Tuning a minibinder against a muramoyltetrapeptide carboxypeptidase domain protein

The target, a muramoyltetrapeptide carboxypeptidase domain protein from Anaeroglobus geminatus, was represented by this sequence: MPEGCKLTALIPGTATGILAGGNLSIIASLAGTPYALQGKGKILVLEDVNEPSYKIDRMLNQLWQSGLLQDVEAIAYGNFINCPADPGDFTTEEILAYYAALAGKPAIKGLPVGHGTENATLPLGTKALLQSDKENATLAFIEPALHT

The starting design was an 83-residue minibinder: RYLKIDNGREYVSLDGGRLTIDVLGEEFVLDEDDDDVVFDVEFEYDEDDDTVFVVLNVLFRDEDGEPRRVWIATNSTDVELER

Modelled complex:
Amino acid sequence: MPEGCKLTALIPGTATGILAGGNLSIIASLAGTPYALQGKGKILVLEDVNEPSYKIDRMLNQLWQSGLLQDVEAIAYGNFINCPADPGDFTTEEILAYYAALAGKPAIKGLPVGHGTENATLPLGTKALLQSDKENATLAFIEPALHT
Amino acid sequence: RYLKIDNGREYVSLDGGRLTIDVLGEEFVLDEDDDDVVFDVEFEYDEDDDTVFVVLNVLFRDEDGEPRRVWIATNSTDVELER
């Protein structure tokens, strides 16, 4: 379990959807193109590494302007490793919360997903359940397992 | 051993060696001691916040013999563990 990772509810709600997303920088680079992630029916998983908070802000704004954040069933933030704010800037934590609230979709943060030393690899394309209720946060899925 | 994930909805419980899974409308009742079941739980307790964060992995075979995996990350759980 990553140290300091704290699973937290952001926006209350319950949703099911297909896990989609990944690295925020990559997802944002495709926004507004024919290759953009299609949000309807998806639970959007976002994580990143080594990006200053103002770039996180810009990239999430691109996803908002493209309509992706409004289309998804829910938002699940993973780890944002080494994503500090310059003096006077909003923190990455503040920015994540802002865009979840702006989208008005069920949202959680602090999933052990991303570039951390204990990263979990989520099976994109798998149906999942996201629940956010006051201080309670859950993400759950069931998938075919690989044969060992 | 006792574990229950309950956030108004019961997703997984382990009580007396019986493992019950109810995720996304699929229900399974398993024996924790079954050779085909792997039950792995990681958790962290923060004494300052009095919070518990759990990641659960269960590998098993369904009724058709197909390998399946349930993964749950949650801060909503009741846990009583013994060796």
């Amino acid at each position: 379990m990553p140290e300091g990772c704290k699973l937290t509810a952001l926006i209350p709600g319950t949703a099911t959807g297909i896990l989609a997303g990944g690295n925020l920088s990559i997802i944002a680079s495709l926004a507004g193109t024919p290759y953009a992630l299609q949000g309807k029916g998806k639970i959007l998983v976002l994580e990143d590494v080594n990006e200053p908070s103002y770039k996180i802000d810009r990239m999430l704004n691109q996803l908002w302007q493209s309509g992706l954040l409004q289309d998804v069933e829910a938002i699940a933030y993973g780890n944002f490793i080494n994503c500090p704010a310059d003096p006077g800037d909003f923190t990455t934590e503040e920015i994540l919360a802002y865009y979840a609230a702006l989208a008005g979709k069920p949202a959680i943060k602090g999933l052990p997903v991303g570039h951390g030393t204990e990263n979990a690899t989520l099976p994109l394309g798998t149906k999942a359940l996201l629940q956010s209720d006051k201080e309670n946060a859950t993400l759950a899925f069931i998938e075919p397992a690989l044969h060992t | 051993r006792y574990l229950k994930i309950d956030n108004g909805r019961e997703y997984v419980s382990l009580d007396g060696g019986r493992l019950t899974i109810d995720v996304l409308g699929e229900e399974f009742v398993l024996d924790e001691d079954d050779d085909d079941v792997v039950f792995d739980v990681e958790f962290e307790y923060d004494e300052d916040d009095d919070t518990v964060f759990v990641v659960l992995n269960v590998l098993f075979r369904d009724e058709d013999g197909e390998p399946r995996r349930v993964w749950i990350a949650t801060n909503s759980t009741d846990v009583e563990l013994e060796r």

At the site, the binder's seventh strand paired backbone to backbone with the target's stretch from A137 to A145. Nearby, binder L24 rested on target T16, K127, A128 and L129, while binder F53 lay against target M1, C5, L7 and P112. All structures and binding effects here were computed, not measured.

Each candidate was built on the best design so far. Replacements always refer to the binder, and the residues they touch belong to the target.

The first candidate combined L to R at position 24 with P to S at position 67, and the model suggested lower affinity. In its loop, R24 touched K127 and hydrogen-bonded to its backbone, but gave up leucine's packing on T16, A128 and L129. S67 kept the backbone pairing with A145, so the loss of nonpolar packing at 24 seemed the likelier cause.

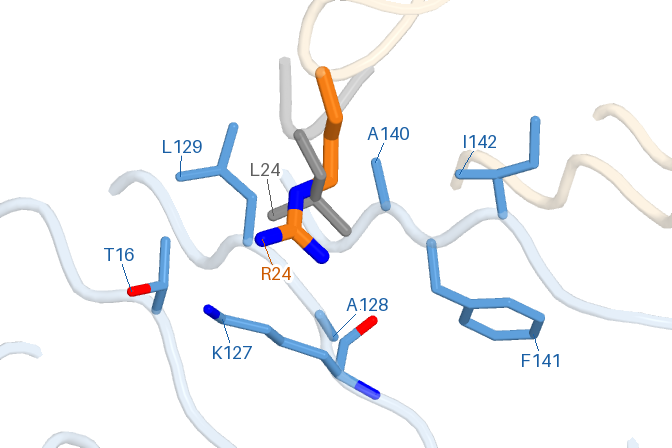
L to R at position 24, with the old side chain gray, the new one orange, and target residues including T16, K127 and L129 blue. Throughout, dashed lines are the polar contacts of just the one model drawn; a bond that most other predictions lack is treated as absent in the text.

Next, N to V at position 7 with E to L at position 10 boosted predicted binding. V7 lost asparagine's hydrogen bonds to Q131 and N136, while L10 reached A140 where glutamate had no lasting partner. A nonpolar side chain may have suited that surface better, though the two effects were not separated. Both replacements were carried forward.

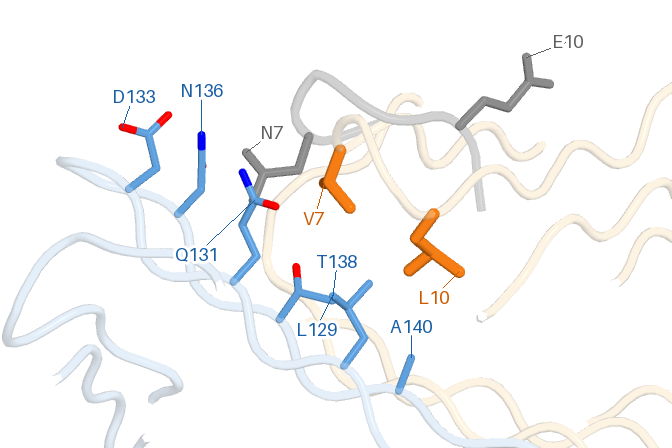
N to V at position 7 and E to L at position 10, near target Q131, N136 and A140.

With F to W at position 43, A to I at position 73 and N to Q at position 75, computed binding strength grew. Both I73 and Q75 preserved the seventh strand's backbone pairing. I73 added packing on L111 and P112, and Q75 traded contacts around E135 and N136 for packing on K6 and L7. The longer side chains plausibly filled spare room, whereas position 43 made no steady contact before or after. All three replacements were kept.

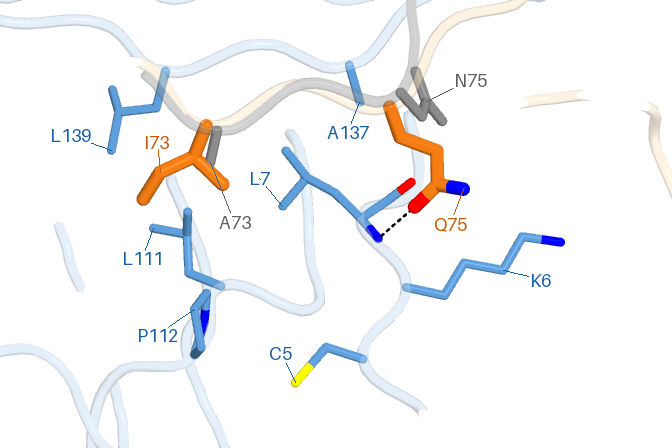
N to Q at position 75 and A to I at position 73, near target K6, L7, L111 and P112.

The following candidate carried L to I at position 10, L to V at position 24 and Q to Y at position 75, leaving modelled affinity far lower. I10 gained packing, but the shorter V24 retained only L129 from leucine's broad patch. Y75 lost glutamine's hydrogen bond to the L7 backbone. Either loss could have mattered.

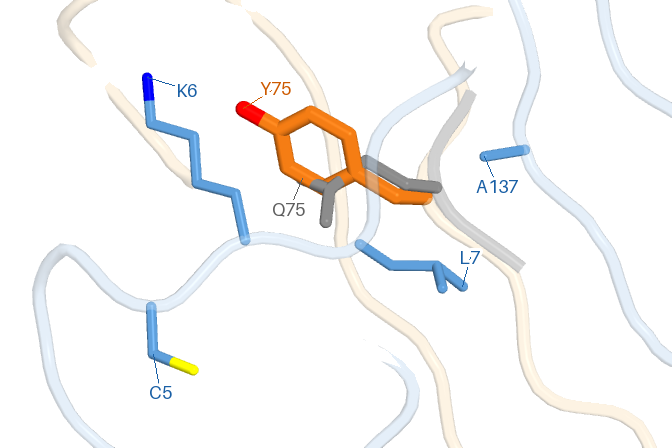
Q to Y at position 75, beside target K6, L7 and A137.

Combining V to A at position 70, T to P at position 77 and D to N at position 78 did not appreciably alter predicted binding. A70 drew back from I142, and P77, lacking an amide hydrogen, lost the backbone bond to E135. N78 removed a negative charge near E135, perhaps compensating. The best design so far was retained.

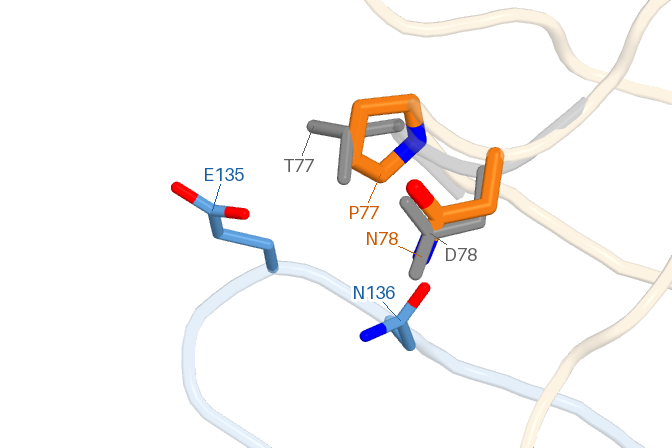
T to P at position 77 and D to N at position 78, near target E135 and N136.

For the candidate with R to L at position 9, V to L at position 55 and T to L at position 74, expected binding strength persisted. L9 lost T14, L55 lost M1, and L74 kept its packing on T138 without threonine's hydrogen bonds. Those lost contacts appeared dispensable, but nothing was adopted.

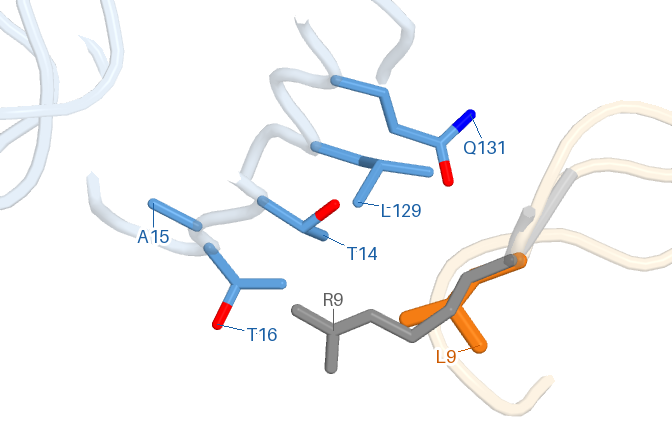
R to L at position 9, beside target T14, L129 and Q131.

The model suggested that V to I at position 55 with T to P at position 77 left affinity about where it was. I55 moved off M1, and P77 again touched E135 without the backbone bond. Both positions seemed tolerant, and neither replacement was kept.

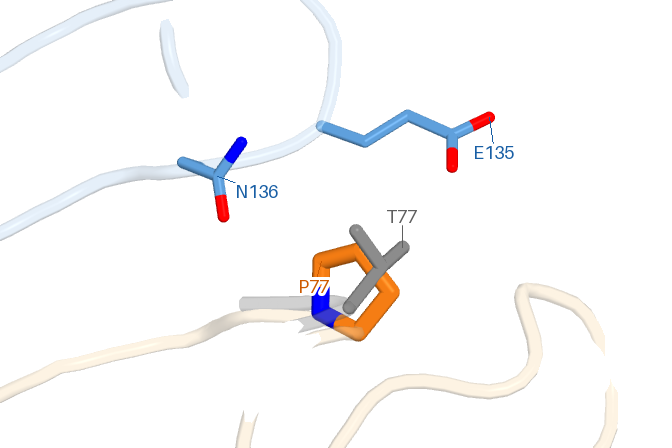
T to P at position 77, with target E135 and N136.

In this binder, D to E at position 22 with W to M at position 71 made little difference to computed binding. Position 22 stayed out of steady contact. M71 held the packing and backbone bond with F141 but lost T121, L122 and P123, suggesting that the large ring's extra reach was optional. The best design so far stood.

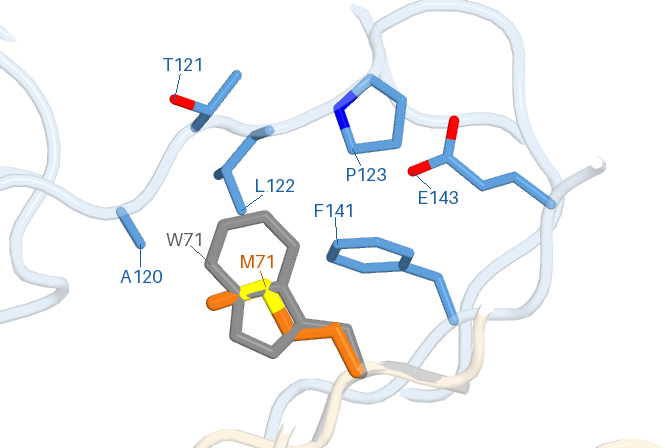
W to M at position 71, near target T121, L122, P123 and F141.

With L to Y at position 24, W to Y at position 71 and Q to F at position 75, predicted binding strength shrank sharply. The candidate could not be placed reliably on the target, so no contacts explained the result. Rigid rings at 24 and 75 may have fitted poorly, but that remained conjecture.

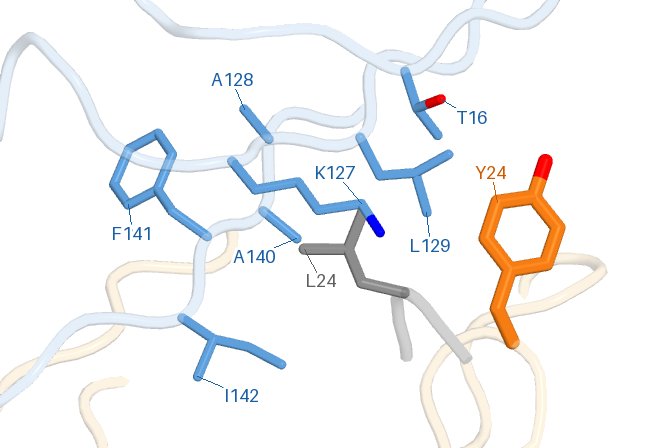
L to Y at position 24, laid onto the earlier design's pose near target T16, L129 and I142.

Pairing L to R at position 10 with L to I at position 24 left modelled affinity far lower. L10 had grazed L129, Q131 and T138, whereas R10 found no stable partner, and neighbouring binder R9 lost its hold on L129 and Q131. I24 kept leucine's contacts except T16. The new charge beside R9 and the altered branching at 24 could both have contributed.

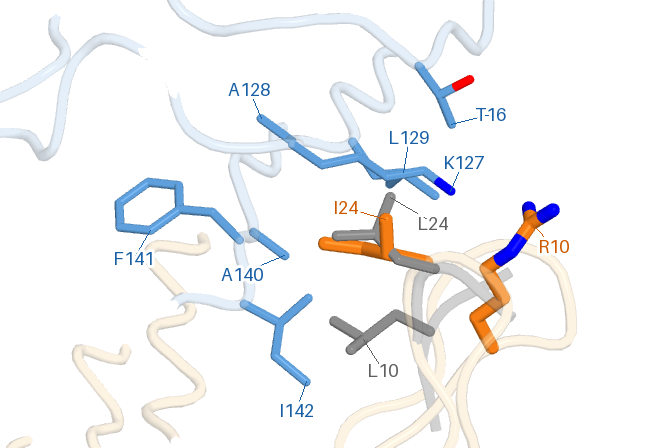
L to I at position 24 and L to R at position 10, near target T16, L129 and A140.

Together, V to T at position 55, Q to N at position 75 and S to A at position 76 greatly reduced predicted binding. T55 lost M1, and A76 lost serine's hydrogen bond to the E135 backbone. N75 gained hydrogen bonds but no longer reached K6. Extra hydrogen bonds were apparently no guarantee of a better fit.

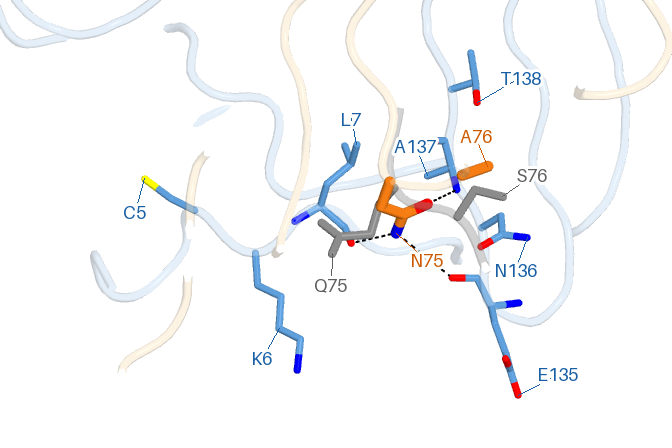
Q to N at position 75 and S to A at position 76, near target K6, L7, E135 and N136.

For V to D at position 7 with Q to N at position 75, computed binding strength fell. D7 exchanged packing on N136 for side-chain hydrogen bonds to Q131 and N136, and N75 again fell short of K6. That repetition hinted that glutamine's length mattered, although drawing a charged aspartate out of water could also have been costly.

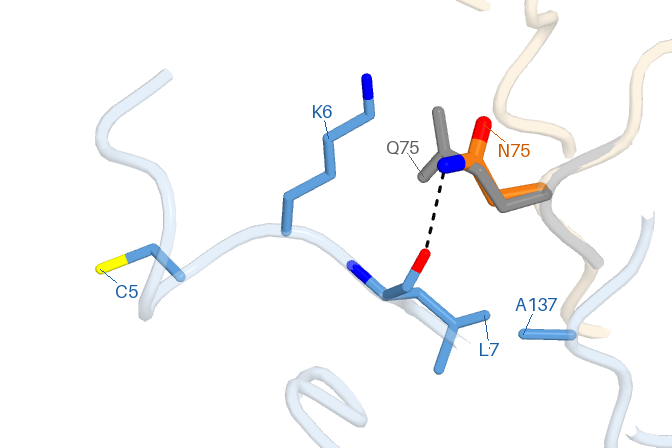
Q to N at position 75, beside target C5, K6, L7 and A137.

Another candidate joined V to L at position 7, F to L at position 28 and S to A at position 76, and the model suggested lower affinity. The leucine at 7 reproduced valine's contacts. L28, however, lost I142, while A76 and binder T77 lost their hydrogen bonds to E135, making those regions the likelier sources of the decline.

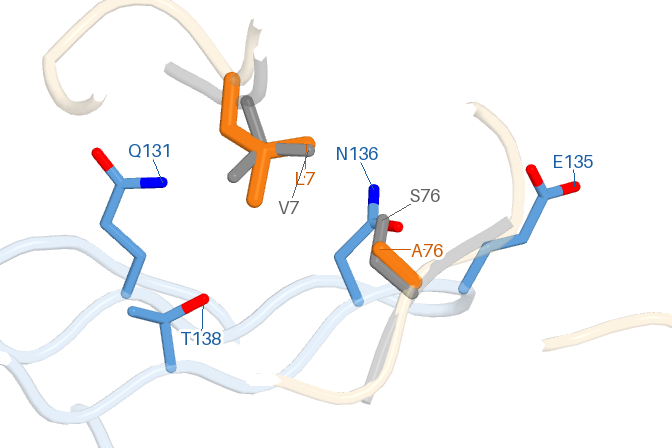
V to L at position 7 and S to A at position 76, near target Q131, E135 and N136.

Introducing L to I at position 24 with V to T at position 70 reduced expected binding. T70 stayed on I142 and added a hydrogen bond to the F141 backbone, but I24 lost F141 and I142. Isoleucine matches leucine in size yet branches closer to the backbone, so this patch may have been sensitive to shape.

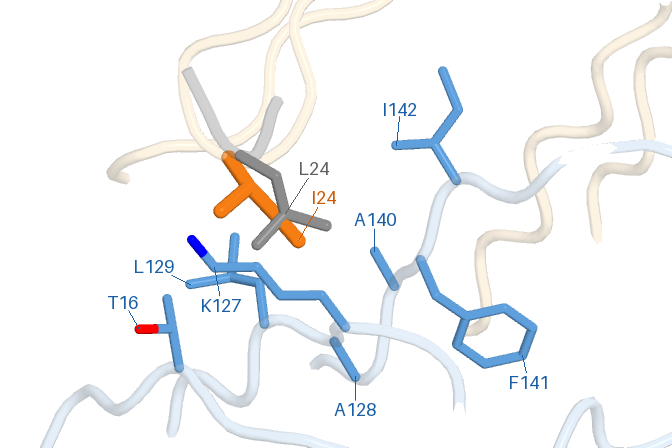
L to I at position 24, with target T16, L129, F141 and I142.

With W to L at position 71 and T to Y at position 74, predicted binding strength dropped steeply. L71 retained only F141, just as the tolerated methionine had. Suspicion therefore fell on Y74, which packed against N136 and T138 but lost hydrogen bonds to A137 and T138. Since leucine at 74 had shed those bonds without apparent cost, the ring's bulk was a more plausible, though unproven, explanation.

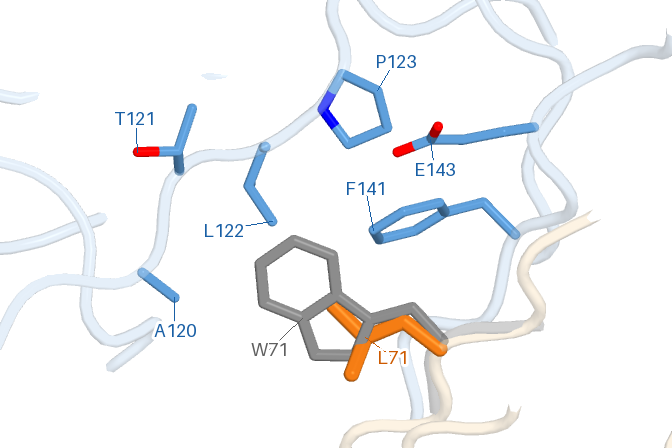
W to L at position 71, near target T121, L122, P123 and F141.

The combination of G to S at position 8, L to I at position 10 and L to Y at position 59 left modelled affinity lower. I10 gained packing on L129, T138 and A140, while positions 8 and 59 remained peripheral. The backbones of binder V7 and R9 lost their hydrogen bonds to Q131, perhaps because the turn between them relied on glycine's flexibility.

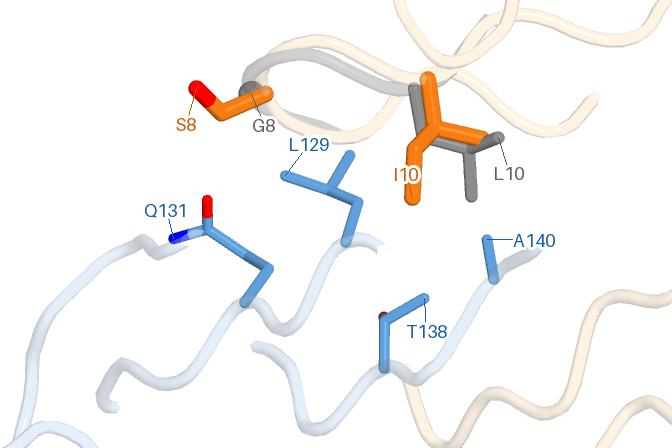
L to I at position 10 and G to S at position 8, near target L129, Q131, T138 and A140.

In this binder, L to R at position 24 with E to M at position 26 strongly reduced computed binding. M26 touched I142 as glutamate had. R24 held T16 and L129 but lost K127, A128, F141 and I142, again suggesting that a long, charged side chain covered this patch poorly.

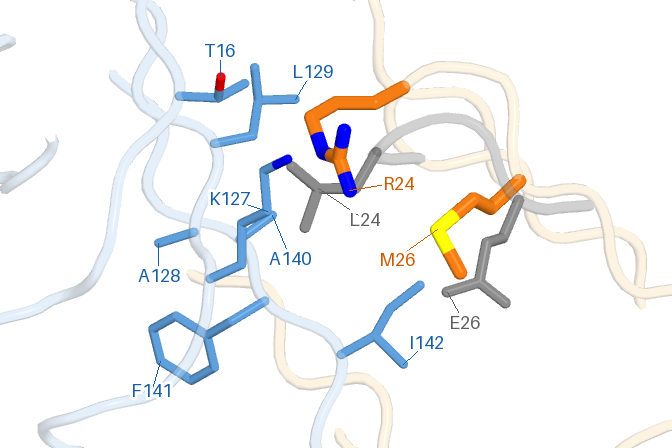
L to R at position 24 and E to M at position 26, near target T16, L129 and I142.

For V to E at position 7, L to G at position 59 and R to A at position 69, predicted binding strength held roughly steady. E7 added a hydrogen bond to T138, and G59 gave up only a glancing contact with A145. A69 lost the salt bridge to E143 but kept the backbone pairing. That bridge may have been worth little, or E7 may have offset its loss. The candidate was not adopted.

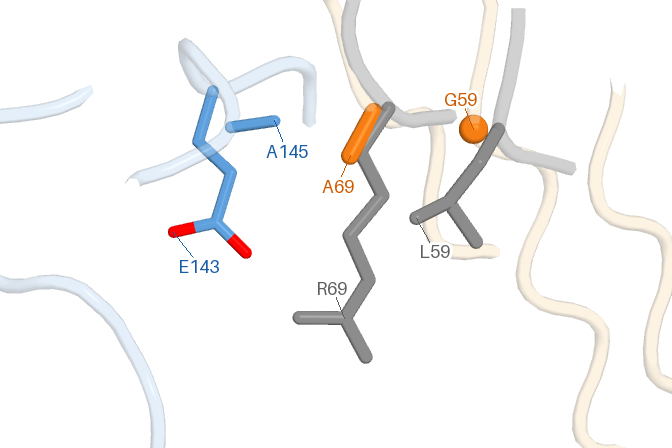
R to A at position 69 and L to G at position 59, near target E143 and A145.

With L to M at position 10, R to W at position 69 and V to F at position 70, the model suggested lower affinity. M10 settled on L129, and W69 traded the salt bridge for packing on P123 and F141. F70 remained on I142, but binder L24 and E26 lost contact with that residue, possibly crowded out by the larger ring.

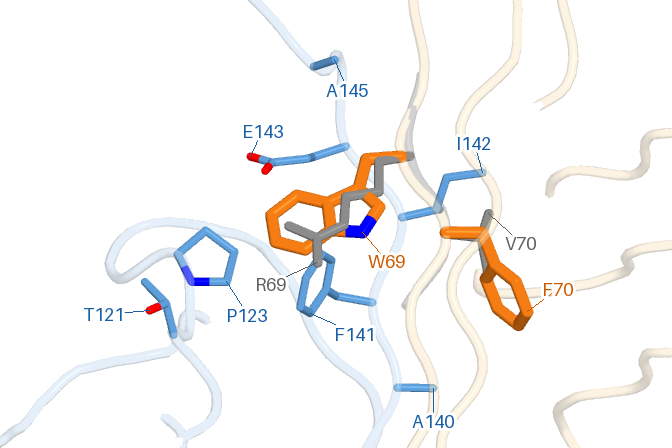
R to W at position 69 and V to F at position 70, near target P123, F141, I142 and E143.

The best design overall was the third candidate, predicted to bind far better than the start. It carried V7, L10, W43, I73 and Q75: RYLKIDVGRLYVSLDGGRLTIDVLGEEFVLDEDDDDVVFDVEWEYDEDDDTVFVVLNVLFRDEDGEPRRVWIITQSTDVELER

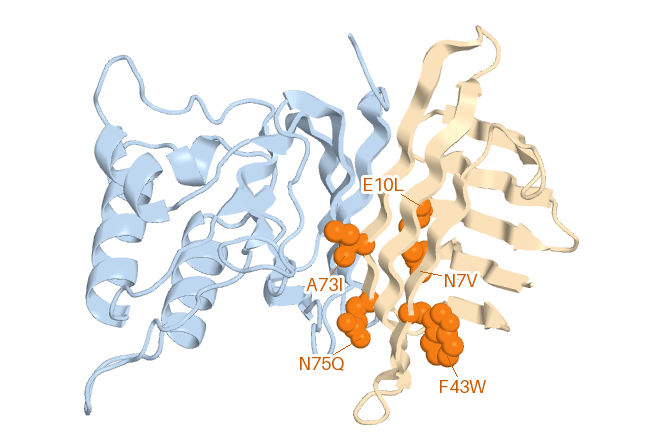
The whole final complex, with the target pale blue, the binder pale orange and the side chains that differ from the start as orange spheres.

The predictions favored a binder whose seventh strand paired with the target's backbone from E135 to E143, flanked by closely fitting side chains. These included a nonpolar I73 against target L111 and P112, and a Q75 long enough to reach target K6 while hydrogen-bonding to the L7 backbone. They also favored leucine at binder position 24, spanning the target patch around L129 and I142. Every candidate that replaced L24 or Q75 fared worse, although other replacements always came along. More tentatively, they supported keeping the binder's flexible G8, nonpolar L10, aromatic F28 and hydrogen-bonding S76.

The predictions left room for methionine at binder position 71, alanine at 69 or 70, leucine at 74 and proline at 77. They argued against charge or altered shape at 24, arginine at 10, a shorter or aromatic side chain at 75, and bulky rings at 70 or 74.